# Minibinder variants against an Imm50 family immunity protein

Target, an Imm50 family immunity protein from Burkholderiaceae: MKLVELAGAELLRRVFSYSPTTEKIDLFDISLKRDGKVFVANFDLIDQIPDRPPEKWKNFNRCRVGIYCAVVSELQVLGWNARNISTLCITKVSDKYGVRITGESLEIKFLCQFISLTGPTVYLDEE

Starting minibinder, 82 residues: SKREENIAKFKQAARITVPLLKYLAGTNVDDVAREVERLLEGGEYEGVLRVLDRAADERLSDEEERRVLHAHIRRAQEYLEQ

In silico complex, binder last:
């Protein structure tokens, strides 16, 4: 399942001429809310930035996206590190979504009933 | 047909939005559910969008939760516009 297929992906579809992938992301935060029943993640798309930006988006080299997952179950989080280069996979599993974020040491997986996209936003990383 | 498929997707997306509203609001939303079903049965699809938009703004005090519900409503709206 691609990011462009998620609820909230209208701006993402507008600013990219193609469907950005999540094979390589820079995951820099996760949040658990409502006693772990809401999972939020924010990440940058590695090597993928908007090619059809609105006029007010100037001078950027990073694109940040998030997912908001509700009614989470079977959550596992292992191997969180200071730097989490990873792969995000979203699949339909019956009437739910399966979400996996995996990196060299990182393993995050869960089921959720609802998922939506947040962002994109852009910024300049000078380092 | 393509139109019939899009309407079916719209109906599914609209119906799924009500349980999400209930979960986020943490309160009874049976009035919203009944109105959505009444409008769906009557083919008043723009009315469904208005009811859901109003419910999101009236029942959810958290800005992030409102944005999430509106994101699901807009996805439903897109099926109608295809």
């Amino acid at each position: 399942m691609k990011l462009v297929e998620l609820a909230g992906a209208e701006l993402l579809r507008r600013v990219f001429s193609y469907s950005p992938t999540t094979e390589k992301i820079d995951l820099f935060d996760i949040s658990l809310k409502r006693d772990g029943k809401v999972f939020v993640a924010n990440f940058d798309l590695i090597d993928q930035i908007p090619d059809r930006p609105p006029e007010k988006w100037k001078n950027f080299n990073r694109c940040r996206v998030g997912i908001y997952c509700a009614v989470v179950s079977e959550l596992q989080v292992l191997g969180w590190n200071a730097r989490n280069i990873s792969t995000l996979c979203i699949t339909k599993v019956s009437d739910k979504y399966g979400v996996r974020i995996t990196g060299e040491s990182l393993e995050i997986k869960f089921l959720c009933q609802f998922i939506s996209l947040t962002g994109p936003t852009v910024y300049l990383d000078e380092e | 047909s393509k139109r019939e498929e899009n309407i079916a997707k719209f109906k599914q997306a609209a119906r799924i939005t009500v349980p999400l509203l209930k979960y986020l609001a943490g309160t009874n939303v049976d009035d919203v559910a009944r109105e959505v079903e009444r409008l769906l049965e009557g083919g008043e699809y723009e009315g469904v969008l208005r009811v859901l938009d109003r419910a999101a703004d009236e029942r959810l005090s958290d800005e992030e939760e409102r944005r999430v519900l509106h994101a699901h409503i807009r996805r439903a709206q897109e099926y109608l516009e295809q």

The site spanned strands, loops and helical residues of the target. Binder helix 1 lay against target R34, A70, V71 and F114, while binder helix 4 met target L6, A7, E10, R13, K33, R34 and Y68.

Every structure and binding outcome here came from computation rather than experiment. Each round mutated the incumbent, the best binder so far.

## Round 1

Our calculations indicated that H to I at position 72 strongly disfavored complex formation. Binder H72, on helix 4, had rested against target A7, and the mutant could not be placed reliably. A β-branched side chain may have fitted poorly where a flat ring had been.

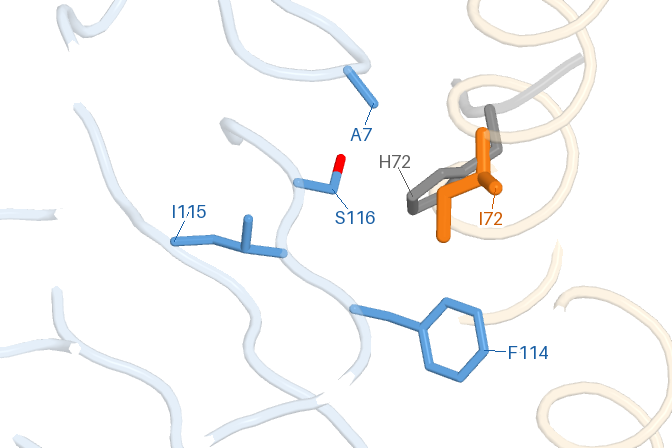
H to I at position 72, with the old side chain gray, the new one orange, and target A7, F114, I115 and S116 blue. Each close-up shows one of several predicted models, with close polar atoms joined by dashes; the text goes by what most predictions agree on, which may be fewer bonds.

## Round 2

With E to W at position 64, binding was predicted to be poorer. Binder E64, on helix 4, had formed a salt bridge with target K33 and touched target Y68. No dependable pose emerged, but a neutral indole could not have supplied that charge pair.

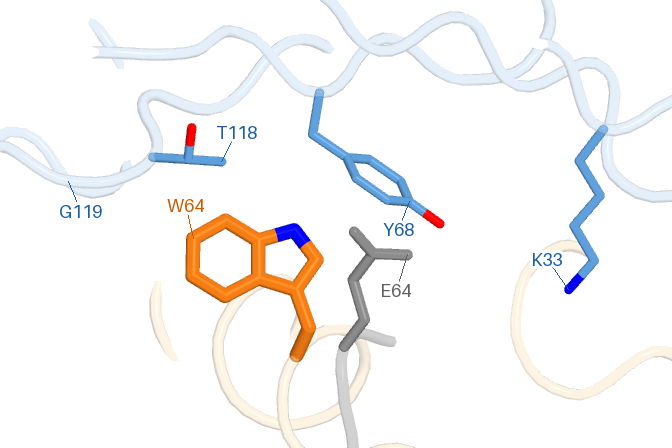
E to W at position 64, with target K33, Y68, T118 and G119.

## Round 3

The variant with L to G at position 24, E to Q at position 64 and R to K at position 74 was a far weaker predicted binder than the incumbent. The original residues had contacted target R34, K33 and E10, respectively. The new pose was uncertain, and no single mutation could be blamed.

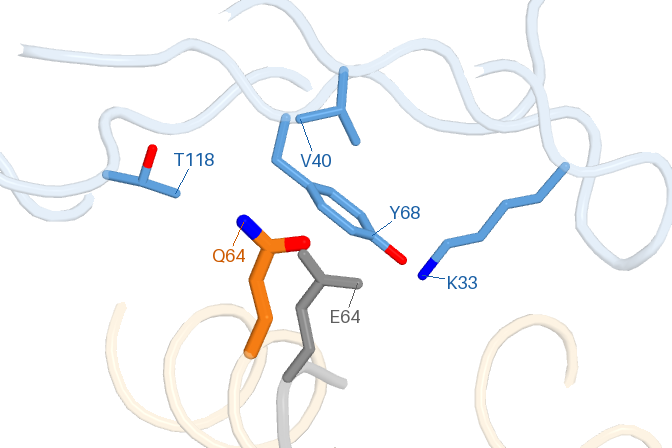
E to Q at position 64, with target K33, V40, Y68 and T118.

## Round 4

For modelled binding, A to E at position 71 was harmful. This helix 4 residue traded contact with target A7 for target G8. A long, charged side chain probably suited the close approach to that loop less well than a small one.

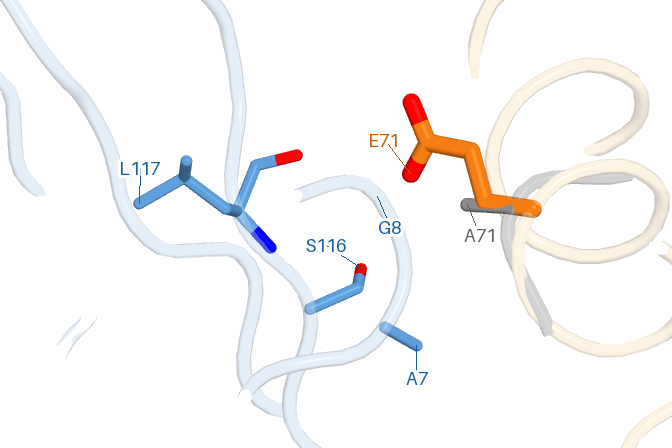
A to E at position 71, with target A7, G8, S116 and L117.

## Round 5

Our calculations indicated that E to K at position 64 disfavored complex formation. Lysine still touched target Y68 but lost the salt bridge to target K33, and binder Y23 stopped packing against target R34. Together with round 2, this suggested that the negative charge mattered.

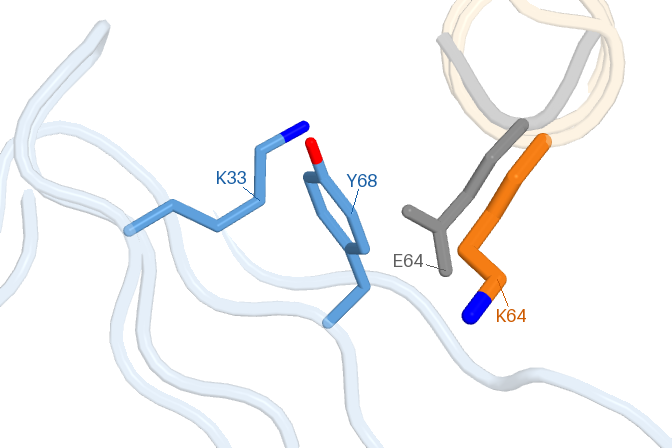
E to K at position 64, with target K33 and Y68.

## Round 6

With L to T at position 24, binding was expected to be poorer. Binder L24, on helix 1, had hydrogen-bonded to target R34 through its backbone, which threonine could also offer. That contact did not explain the loss, and the mutant's placement was unresolved.

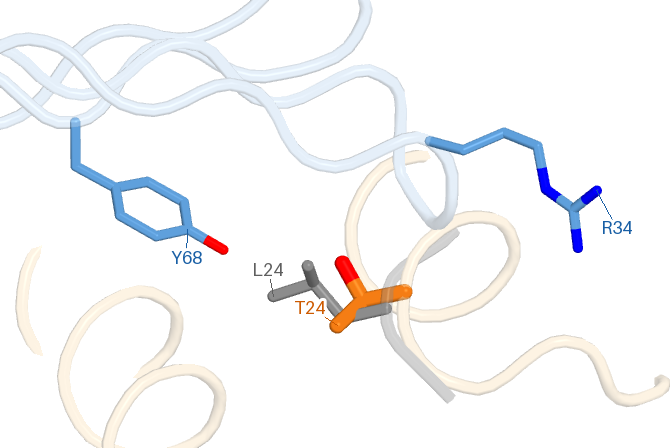
L to T at position 24, with target R34 and Y68.

## Round 7

The variant with E to Q at position 65, R to A at position 74 and E to S at position 78 was a weaker predicted binder, with no trustworthy pose. Helix 4 gave up its salt-bridge partners for target R34 and R13, and an arginine that had touched target E10. These effects could not be separated.

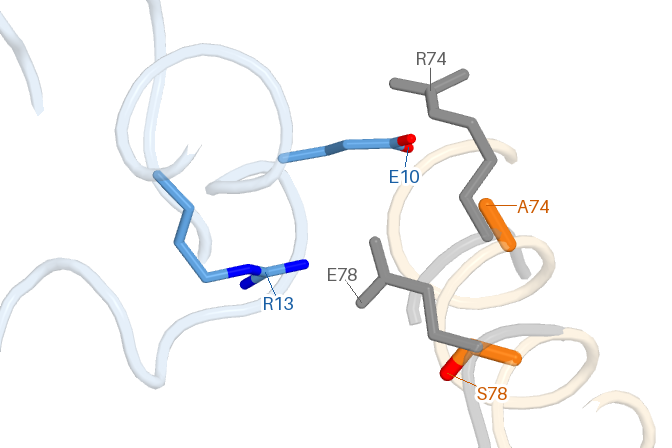
E to S at position 78 and R to A at position 74, with target E10 and R13.

## Round 8

For computed binding, E to R at position 78 made little difference and was not kept. The helix 4 glutamate had paired with target R13 while sitting near the like charge of target E10. Arginine reversed that arrangement, plausibly leaving the balance of attraction and repulsion similar.

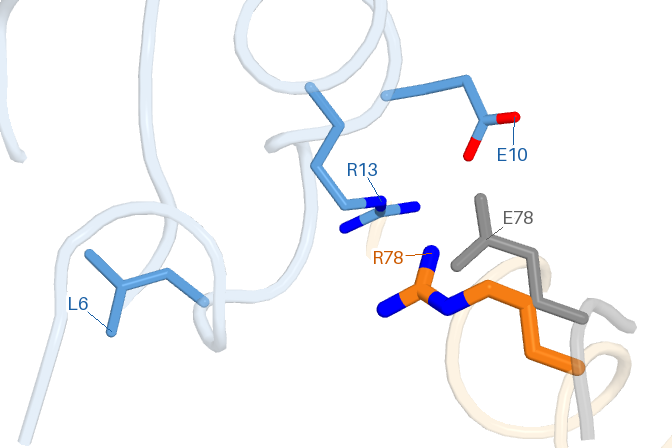
E to R at position 78, with target L6, E10 and R13.

## Round 9

Our calculations indicated that L to M at position 20 disfavored complex formation. Both side chains reached target F114 from helix 1. Binder H72 gained a hydrogen bond to target S116, but binder Y23 and R74 lost their packing against target R34 and E10. Flexible methionine may have seated the helix less firmly.

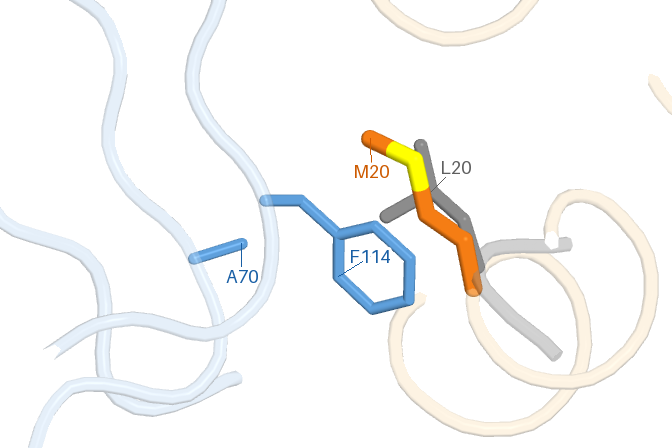
L to M at position 20, with target A70 and F114.

## Round 10

With E to Y at position 64, V to L at position 68 and E to Q at position 78, binding was predicted to be much poorer. No convincing complex emerged. Removing the acids that paired with target K33 and R13 could have contributed, as could extra bulk beside target Y68.

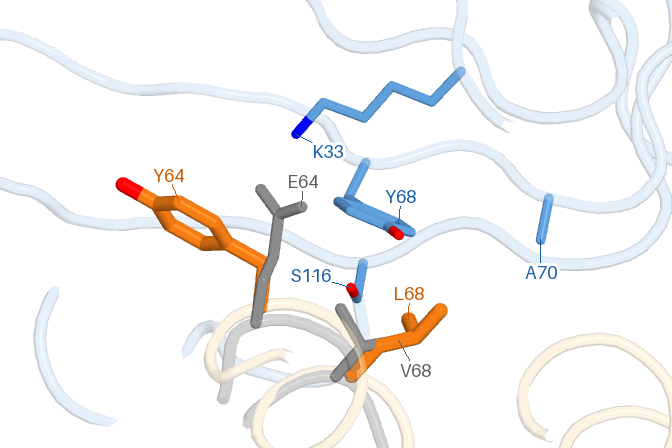
E to Y at position 64 and V to L at position 68, with target K33 and Y68.

## Round 11

The variant with L to W at position 20, A to Q at position 71 and R to F at position 75 was a far weaker predicted binder. The replaced residues had lain against target F114, L6 and A7. Crowding was a possible cause, but there was no reliable pose to confirm it.

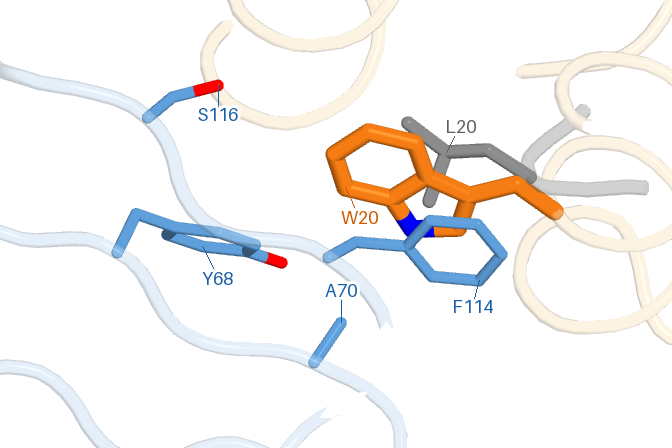
L to W at position 20, with target Y68, A70, F114 and S116.

## Round 12

For modelled binding, V to L at position 68 was harmful. This helix 4 residue kept its contact with target Y68, while binder R75 came near the like charge of target R13. The longer side chain may have nudged the helix out of position.

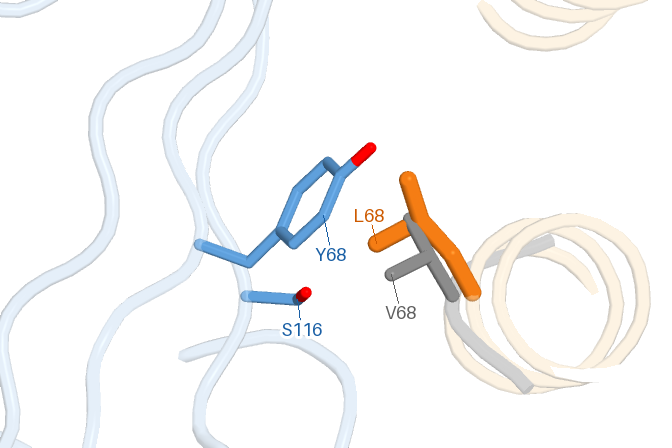
V to L at position 68, with target Y68 and S116.

## Round 13

Our calculations indicated that I to Q at position 16 favored complex formation, and this variant replaced the starting design as incumbent. Isoleucine, on helix 1, had packed against target F114, whereas glutamine only grazed it. Binder Y23 gained a hydrogen bond to the backbone of target K37, and binder H72 gained contact with target S116, although binder R74 left target E10. Easing one hydrophobic contact may have let others settle better.

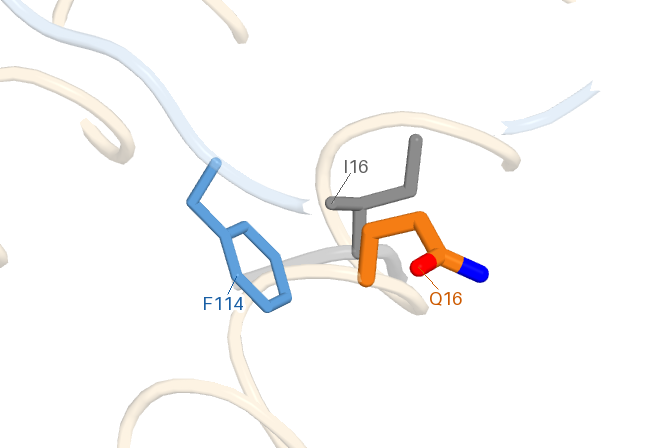
I to Q at position 16, with target F114.

## Round 14

With A to S at position 71, binding was expected to be comparable, so alanine stayed. Serine preserved the contact with target A7. Set beside the glutamate of round 4, this suggested that a polar group was tolerated here if it was small and uncharged.

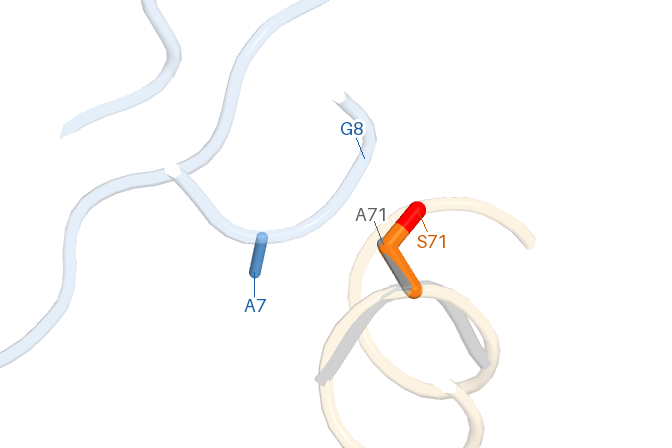
A to S at position 71, with target A7 and G8.

## Round 15

The variant with L to Q at position 20, Y to W at position 23 and E to R at position 78 was a far weaker predicted binder, in a different pose. Position 20 left target F114 for T118 and G119. Position 23 moved from target V38, A70 and V71 to a patch including N42, R64 and V65, and position 78 had no stable partner. Since arginine at 78 had been neutral earlier, the two helix 1 mutations were the likelier cause.

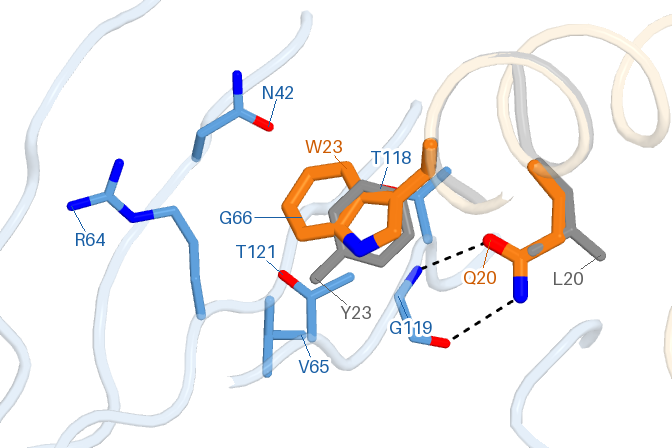
Y to W at position 23 and L to Q at position 20, with the old binder laid onto the new pose beside target N42, R64, V65, T118 and G119.

## Round 16

For computed binding, H to F at position 72 mattered little, and histidine stayed. Phenylalanine kept the contacts with target A7, F114 and S116 and added I115. Given the cost of isoleucine, a flat ring seemed more important than histidine's polarity.

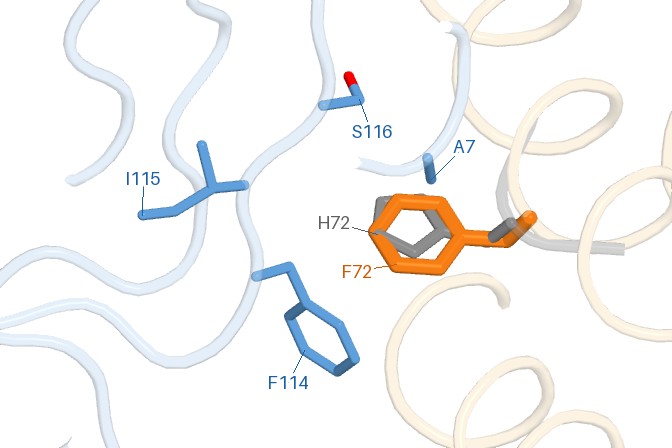
H to F at position 72, with target A7, F114, I115 and S116.

## Round 17

Our calculations indicated that Y to F at position 23, E to D at position 63 and R to H at position 75 together strongly favored complex formation. All three passed into the incumbent.

Lacking the hydroxyl, binder F23 gave up hydrogen bonds to the backbone of target G36 and K37. It still covered target V38, A70 and V71, now packed against target R34 and K37, and bonded to that arginine through its own backbone. Binder P19 also reached target F114. On helix 4, H75 kept contact with target A7 but lost arginine's hydrogen bond to the backbone of target E5, and position 63 made no lasting contact before or after. Better nonpolar packing by helix 1 was a plausible explanation, but none of the three was tested alone.

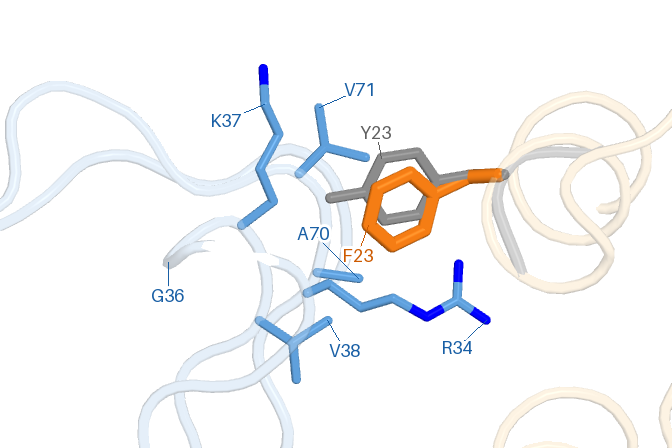
Y to F at position 23, with target R34, G36, K37, V38, A70 and V71.

## Round 18

With H to I at position 72, now in the new incumbent, binding was predicted to be much poorer. Isoleucine held target F114 but lost target A7 and S116. Binder P19 and F23 also lost contact with target F114 and A70, although binder H75 gained a hydrogen bond to the backbone of target E5. This supported the idea that a ring was needed to span the site.

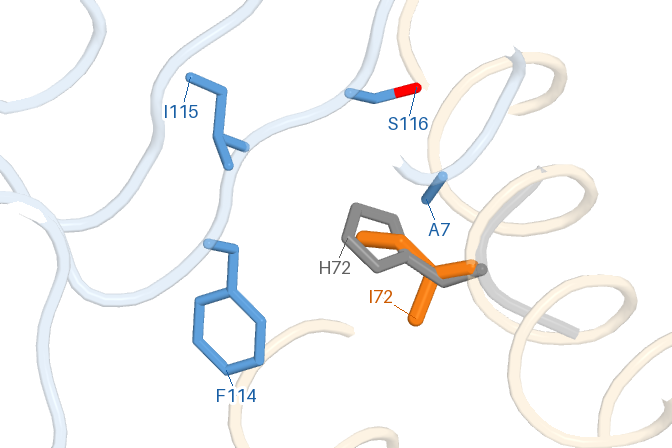
H to I at position 72, with target A7, F114, I115 and S116.

## Round 19

The variant with L to I at position 20, L to R at position 24 and H to F at position 75 was a far weaker predicted binder, with no clear placement. The original residues had met target F114, R34 and A7, respectively. A new positive charge near target R34 may have hurt, but its effect was not isolated.

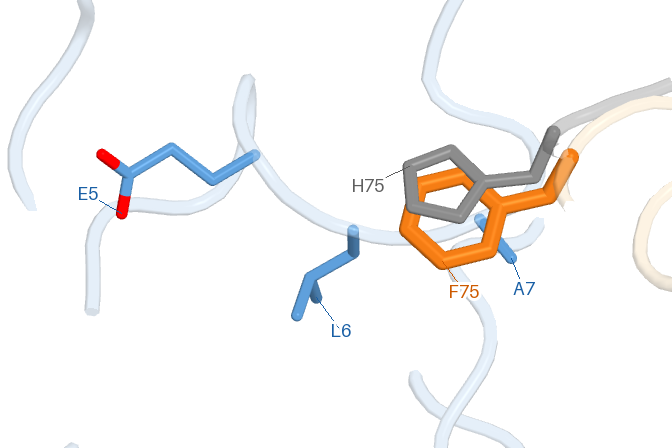
H to F at position 75, with target E5, L6 and A7.

## The best design

Final sequence: SKREENIAKFKQAARQTVPLLKFLAGTNVDDVAREVERLLEGGEYEGVLRVLDRAADERLSDDEERRVLHAHIRHAQEYLEQ

This design carried I to Q at position 16, Y to F at position 23, E to D at position 63 and R to H at position 75. Its predicted binding was far better than that of the start, and its interface was modelled with confidence.

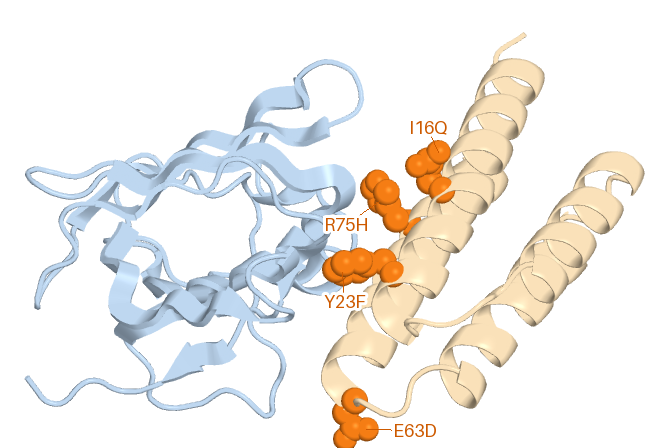
The final complex, with the target pale blue, the binder pale orange and side chains that differ from the start as orange spheres.

## What this target wanted from a binder

On binder helix 1, the predictions favored nonpolar packing, with P19 and L20 against target F114 and F23 over target V38, A70 and V71. They preferred glutamine to isoleucine at 16, and leucine to threonine at 24, where the backbone bonded to target R34.

On binder helix 4, they favored glutamate at 64 for target K33, compact valine at 68 against target Y68, a small residue at 71, and a flat ring at 72 across target A7, F114 and S116. The best design also paired binder E65 with target R34 and set binder H75 on target A7, though neither position was varied alone. Position 78 accepted either charge.

The predictions argued against isoleucine at 72, loss of the acid at 64, methionine at 20, leucine at 68 and glutamate at 71.